Interviewer: The surface this antibody Fv covers on the PhiH1 repressor-like protein of Halobacteria is a helical face and the loop that follows it.

The target sequence is: MDESTTDASDEPAAETESENEAEQETDAEWMDPADKPILEFLQSEDAFEPSQLDEAGLCPGNFGAYRCRELTKYGLLNNPMTGVYEVSERGEQYLDGELDPSELEPDE

The starting binder is: VH: QITLKESGPTLVKPTQTLTLTCTVSGFSLTDYLVNWIRQPPGKALEWLGVIDETGSTIYNAAFMSRLTITKDNSKNQVVLTMNNMDPVDTATYYCARFEDLSGSYQLDYWGQGTLVTVSS VL: DIQMTQSPSSLSASVGDRVTITCKASQDIFDTLAWYQQKPGKAPKLLIYDASTRATGVPDRFSGSGYGTDFTFTISSLQPEDIATYFCQQNLLSNLTFGQGTKLEIK

Folding the sequences together gives this model.
Amino acid sequence: MDESTTDASDEPAAETESENEAEQETDAEWMDPADKPILEFLQSEDAFEPSQLDEAGLCPGNFGAYRCRELTKYGLLNNPMTGVYEVSERGEQYLDGELDPSELEPDE
Amino acid sequence: QITLKESGPTLVKPTQTLTLTCTVSGFSLTDYLVNWIRQPPGKALEWLGVIDETGSTIYNAAFMSRLTITKDNSKNQVVLTMNNMDPVDTATYYCARFEDLSGSYQLDYWGQGTLVTVSS
Amino acid sequence: DIQMTQSPSSLSASVGDRVTITCKASQDIFDTLAWYQQKPGKAPKLLIYDASTRATGVPDRFSGSGYGTDFTFTISSLQPEDIATYFCQQNLLSNLTFGQGTKLEIK
């Protein structure tokens, strides 16, 4: 009689917790790991353009430009002119821990 | 009705300066960005530059040495000035408005365009 | 600069046909592609932005798809009023670039 079979079926929660480690990579499912560093850089360095992210070694310029557009769609950046970005009031709230980005929806 | 209309000379001699005027209606130049774009015969459209609500400009690097965009908000006019015209500058010239759609700027209204021929 | 290559350069089709036009970007532009219609003697009109989103008032027969470098514009059932030149445009970078255009004619 094998006594070990019943205990193996009760561990789904432990493997779920192991998978939660990957979820800590971003604060929302729609976000990319580069998004928070991008927001922090634009807030602290007076940076306005995605090419400055590339120059700082944060991400490739095309990818940075795309993420800035996505962050704008979710309200964390303002886009006053094509290719120019600044952190929005909601973006500042996110960086201060006062806003849950998983509750944001993109502008349509 | 939102409209943009380009006006100016249709024939320019080499080395002369081209001045085109975009007259807008149905919106204020204090609220929207306006672009200049051209299309040489049989070729793709080329973006020339944009002027924003404050009068600040961004130009295509290939043209910036001889290109100036200005505006007069009270006259609803955006003016393109291009120095030292050459036959390769023969094109249909358009002005077009930027609109912010879903966090990105799109060219939502265009003028009908004006053909400028550069020849002796 | 990001080059946009459009094909075909011209196209003839019958009313009711499915029409497909393609656009290729020289670099990854993700979904940052727009499609325009310019009818003869008229100003260009925005149809599709962000690769697949129809602009307000654009009929359902117009659609777009693609991601990265390869994009497709489709008219599901061609109508007589669709005679126009169609062109694509990227707006990922501030230096906007355009395809050469596709002239569509009705047989």

How do they meet?

Designer: All structures and outcomes here are computed, with no experimental confirmation. Binder residues carry HC or LC for heavy or light chain, numbered sequentially along each; unlabelled residues are the target's.

On the helix, LC Phe30 lies against Asn62, Phe63 and Tyr66, and LC Leu92 against Asn62, Ala65 and Tyr66. LC Asp50 forms salt bridges with Arg69 and Lys73. The HC mainly covers the loop at Asn79, Met81 and Thr82.

Interviewer: Describe the change in predicted affinity from LC Y49W.

Designer: Predicted affinity holds steady. This framework tyrosine only grazes Glu108, as does tryptophan, so the larger ring seems to find little to grip. The starting design remains the parent.

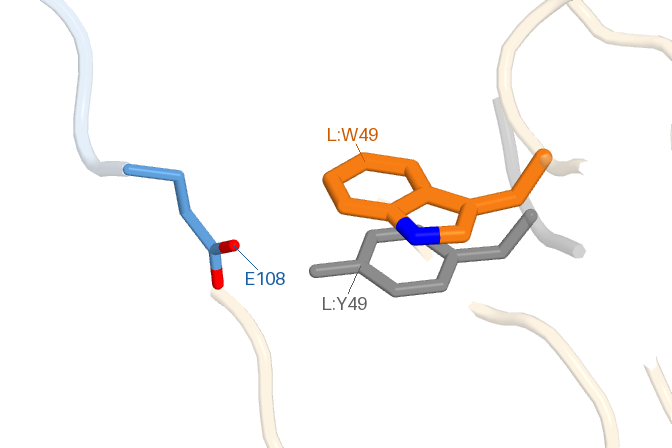
LC Y49W is shown near Glu108, with the old side chain gray, the new one orange and the target blue. Here and below, any dashes link polar atoms that lie close in one sampled model; the text counts only contacts that most of the models share.

Interviewer: Your verdict on LC F30S: a help, a hindrance, or neither?

Designer: A large hindrance to predicted binding. In CDR-L1, the phenylalanine spans Asn62, Phe63 and Tyr66; with serine, the binder has no reliable placement. A small hydroxyl side chain probably cannot replace a ring against that aromatic patch.

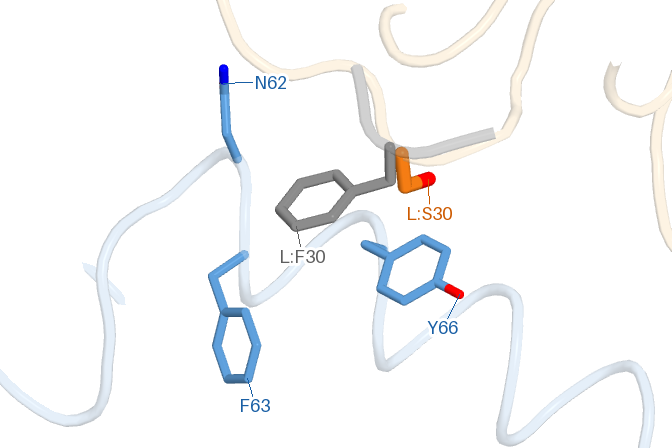
LC F30S is overlaid on the parent's pose beside Asn62, Phe63 and Tyr66.

Interviewer: Rate LC L92Y as positive, negative, or null for affinity.

Designer: Strongly negative, by the prediction. This CDR-L3 leucine fits against Asn62, Ala65 and Tyr66, and the mutant cannot be placed with confidence. Tyrosine may be too bulky so close to the helix.

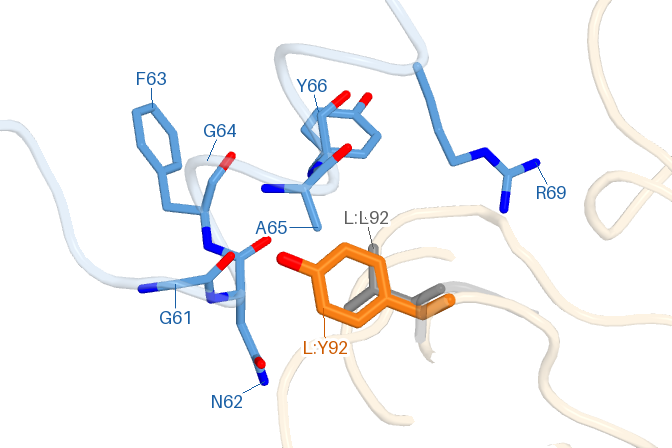
LC L92Y is overlaid on the parent's pose near Asn62, Ala65, Tyr66 and Arg69.

Interviewer: What happens with HC Y105W and LC L92Q together?

Designer: Predicted affinity barely moves. In CDR-H3, tryptophan keeps tyrosine's hydrogen bond to the Asn79 backbone, adds one to its side chain, and covers Pro80, Met81 and Thr82. Of leucine's partners, LC Gln92 retains only Ala65. The pose shifts, and LC Phe30 loses Phe63. Gains may offset losses, and neither mutation is kept.

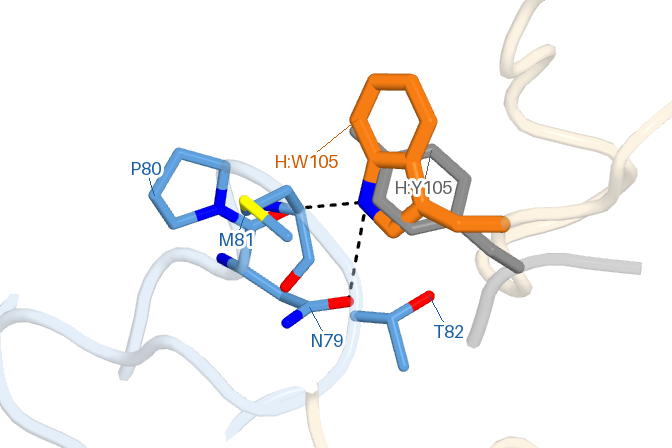
HC Y105W is shown with Asn79, Pro80, Met81 and Thr82.

Interviewer: Is LC Q27Y with LC D28M a help or a hindrance?

Designer: A predicted hindrance. Both original CDR-L1 residues hydrogen-bond to Asn62, LC Gln27 through its side chain and LC Asp28 through its backbone. The mutant's pose is uncertain. Losing the glutamine amide could matter, but the two effects cannot be separated.

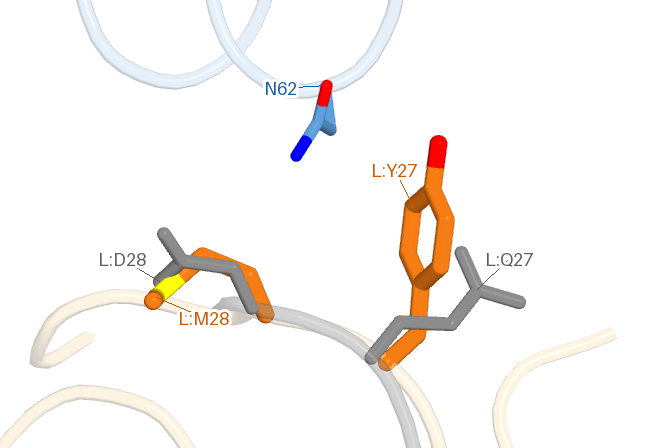
LC Q27Y and LC D28M are shown with Asn62.

Interviewer: How do you rate HC L33W plus HC F98T?

Designer: Null for predicted affinity, most likely. In CDR-H1, tryptophan keeps leucine's contact with Met81 and reaches Thr82, while threonine in CDR-H3 gives up phenylalanine's contact with Thr82. One ring may stand in for the other. The parent stays.

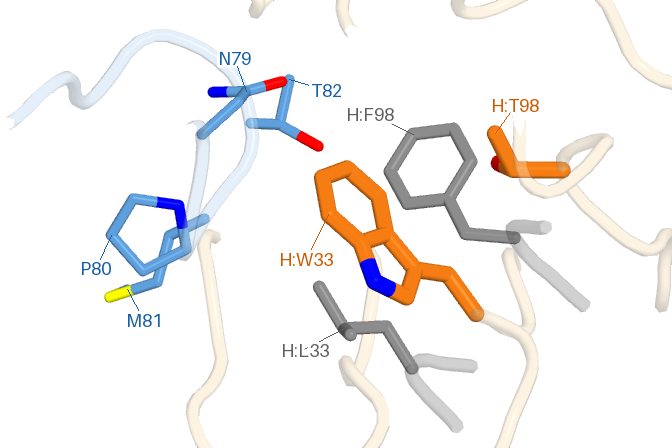
HC L33W and HC F98T are shown with the target loop from Asn79 to Thr82.

Interviewer: Describe the effect of LC F30I with LC T32S.

Designer: Predicted affinity falls sharply, and no dependable pose emerges. The pair removes the ring beside Phe63 and Tyr66 and trims the CDR-L1 threonine resting on Arg69. Isoleucine is still hydrophobic, so ring shape may matter, though the serine could share the blame.

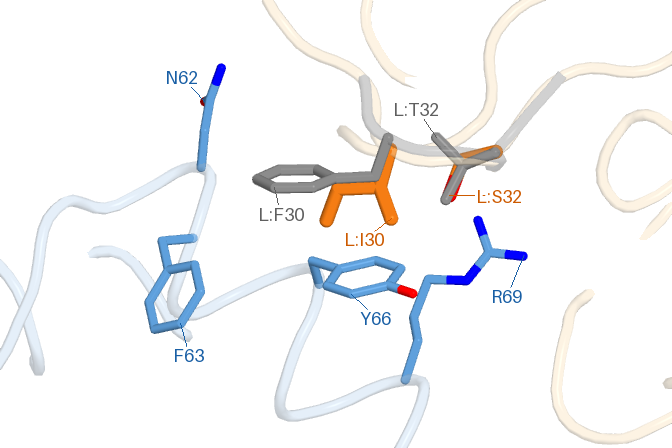
LC F30I and LC T32S are overlaid on the parent's pose with Asn62, Phe63, Tyr66 and Arg69.

Interviewer: What is your verdict on HC G103Y with LC F30H?

Designer: A major hindrance, as computed. The CDR-H3 glycine only brushes Thr72, and tyrosine might crowd that spot, while histidine offers Phe63 and Tyr66 a smaller, more polar ring. With the mutant's placement unresolved, either could be responsible.

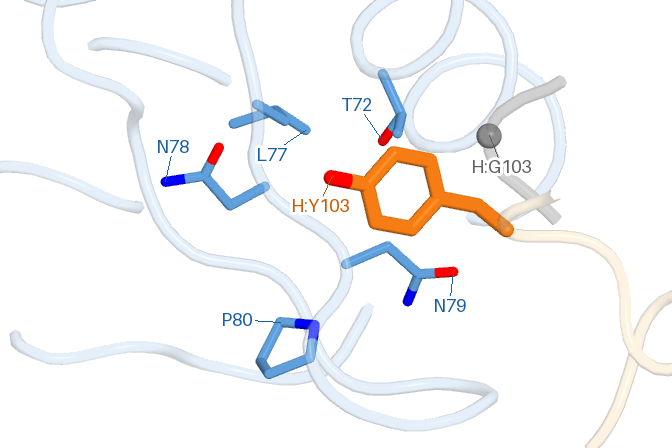
HC G103Y is overlaid on the parent's pose near Thr72 and the stretch from Leu77 to Pro80.

Interviewer: Positive, negative, or null for LC D50G?

Designer: Null is the prediction, so the parent stands. Glycine removes the CDR-L2 salt bridges to Arg69 and Lys73. Such bridges may barely repay the cost of shedding water, or a new hydrogen bond from HC Asp52 to the Thr82 backbone may compensate.

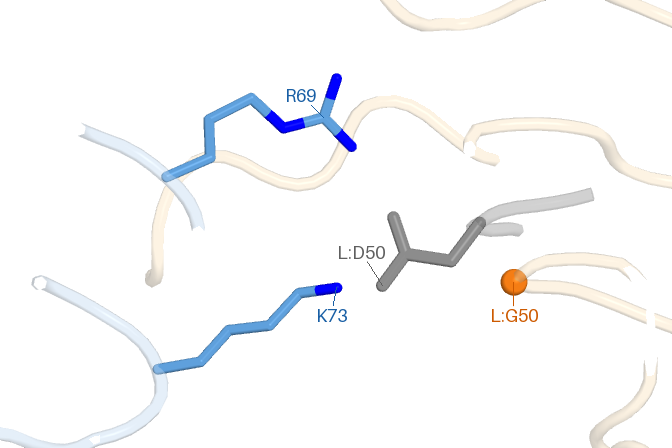
LC D50G is shown with Arg69 and Lys73.

Interviewer: How does predicted affinity respond to HC S102P?

Designer: Predicted affinity rises, and this mutant becomes the parent. The CDR-H3 serine only skims Lys73, Asp107 and Glu108, whereas proline sits against Thr72 and Asp107. Nearby, HC Leu101 reaches Glu108 and the HC Gly103 backbone hydrogen-bonds to Arg69, although some HC contacts with Met81 and Thr82 disappear. Proline restricts the backbone and may hold CDR-H3 in a suitable shape.

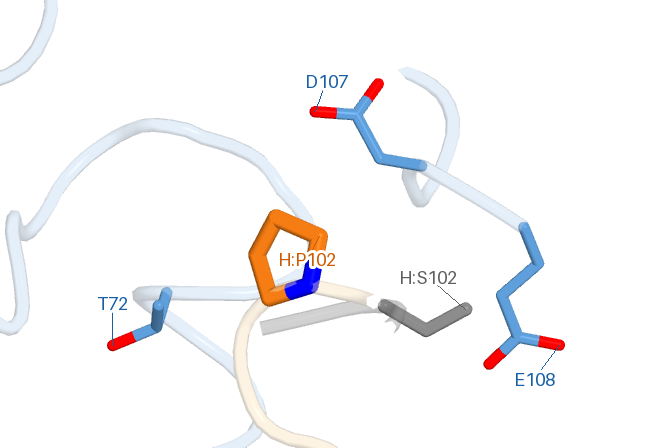
HC S102P is shown with Thr72, Asp107 and Glu108.

Interviewer: Does LC N91D help, hinder, or neither?

Designer: Neither, really, for predicted binding. This CDR-L3 position keeps its backbone hydrogen bond to Arg69, and its side-chain hydrogen bond becomes a salt bridge. Charge apparently adds little to an existing polar contact, and the mutation is left behind.

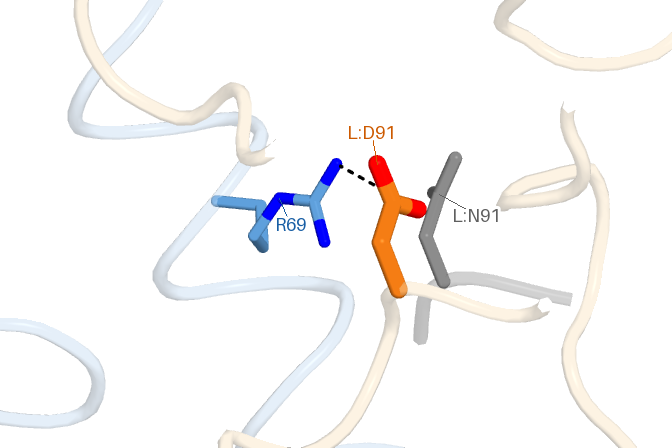
LC N91D is shown with Arg69.

Interviewer: Rate LC F30W combined with LC L92H.

Designer: Very negative for predicted affinity. In the parent, phenylalanine meets Phe63 and Tyr66, and leucine meets Asn62, Ala65 and Tyr66. The mutant finds no convincing pose. A larger ring at one position and a polar ring at the other may spoil their shared fit.

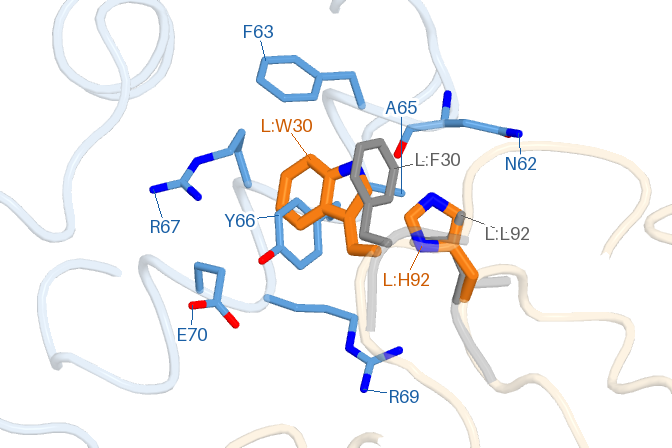
LC F30W and LC L92H are overlaid on the parent's pose near Asn62, Phe63, Ala65 and Tyr66.

Interviewer: What change comes from LC D28L with LC D50T?

Designer: Predicted affinity stays level, and neither is kept. LC Leu28 hydrogen-bonds to Asn62, which the current parent's aspartate hardly reaches, but it uses its backbone, so side-chain identity may matter little. LC Thr50 gives up the Lys73 salt bridge, again suggesting that this charge is dispensable.

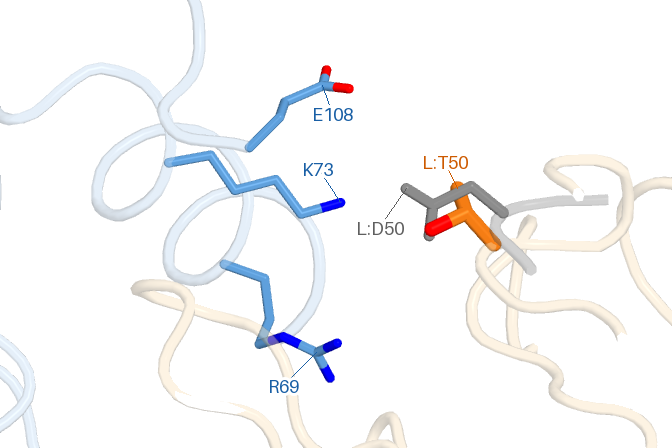
LC D50T is shown with Arg69, Lys73 and Glu108.

Interviewer: Your verdict on HC L33N with LC T32A?

Designer: A help to predicted binding, and both join the parent. HC Asn33 hydrogen-bonds to Thr82, which leucine only grazed, plausibly giving that polar residue a better partner. LC Ala32 loses threonine's packing against Tyr66 and Arg69, perhaps making room, since Arg69 regains bonds to HC Ser104 and LC Asp50. Meanwhile, HC Pro102 trades Asp107 for Asn79, and HC Tyr105 loses contacts with Arg69 and Asn79. Neither mutation can be credited alone.

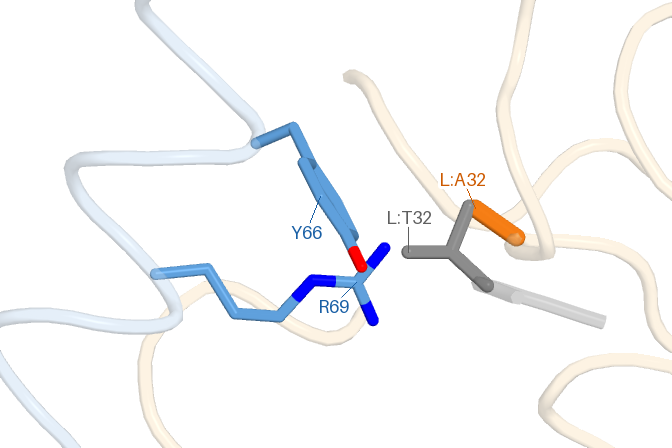
LC T32A is shown with Tyr66 and Arg69.

Interviewer: How would you rate HC F98A?

Designer: Negative, most likely, for predicted affinity. Neither side chain touches the target consistently in this setting, so direct contacts do not explain it. HC Ser104 loses its hydrogen bond to Arg69, which could mean the ring supports CDR-H3, though threonine is tolerated here in the earlier pairing with HC L33W.

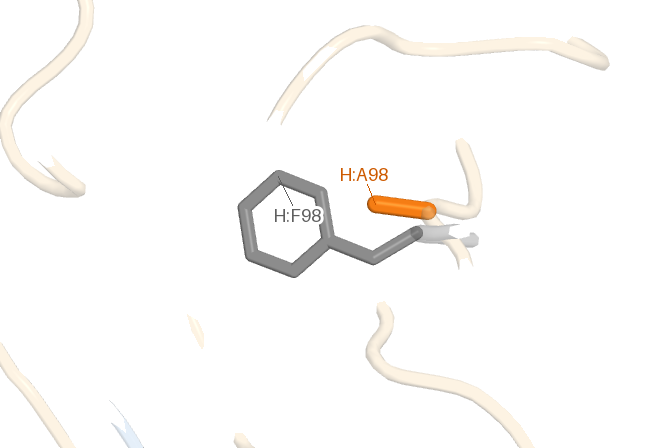
HC F98A is shown with no target residue close enough to draw.

Interviewer: Describe the effect of HC S56R with LC F30R.

Designer: Predicted affinity drops steeply, leaving no trustworthy pose. The CDR-H2 serine scarcely meets Met81, whereas the phenylalanine covers Asn62, Phe63 and Tyr66. Replacing that ring with a flexible, charged chain is the likelier cause, though it is not isolated.

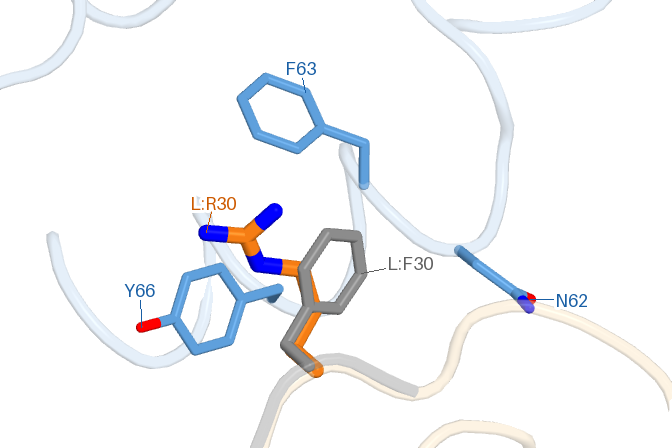
LC F30R is overlaid on the parent's pose beside Asn62, Phe63 and Tyr66.

Interviewer: Which design comes out best overall?

Designer: The one carrying HC S102P, HC L33N and LC T32A. Its predicted binding is far better than the starting design's, with moderate confidence in the interface.

Its sequence is: VH: QITLKESGPTLVKPTQTLTLTCTVSGFSLTDYNVNWIRQPPGKALEWLGVIDETGSTIYNAAFMSRLTITKDNSKNQVVLTMNNMDPVDTATYYCARFEDLPGSYQLDYWGQGTLVTVSS VL: DIQMTQSPSSLSASVGDRVTITCKASQDIFDALAWYQQKPGKAPKLLIYDASTRATGVPDRFSGSGYGTDFTFTISSLQPEDIATYFCQQNLLSNLTFGQGTKLEIK

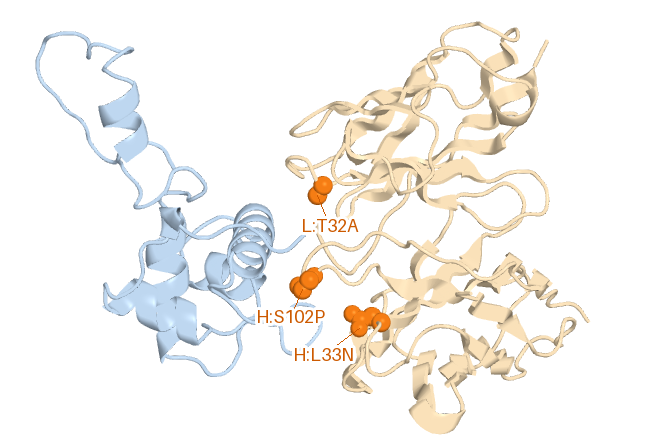
The final complex shows the target in pale blue, the binder in pale orange and the mutated side chains as orange spheres.

Interviewer: So what does this target want from a binder?

Designer: On the helix, the predictions favor phenylalanine at LC 30 and leucine at LC 92 over Asn62, Phe63, Ala65 and Tyr66, with LC Gln27 and the LC 28 backbone hydrogen-bonding to Asn62. They favor proline at HC 102 against Thr72 and Asn79. They also favor a polar HC Asn33 at Thr82, alongside HC Asp52 and HC Ile58, in combination with a small LC Ala32 near Arg69, where HC Ser104 supplies a hydrogen bond.

Salt bridges to Arg69 and Lys73 appear optional. The predictions argue against tyrosine at LC 92, alanine at HC 98 and, above all, replacing LC Phe30: every mutant lacking it fares far worse, although only serine is tried alone.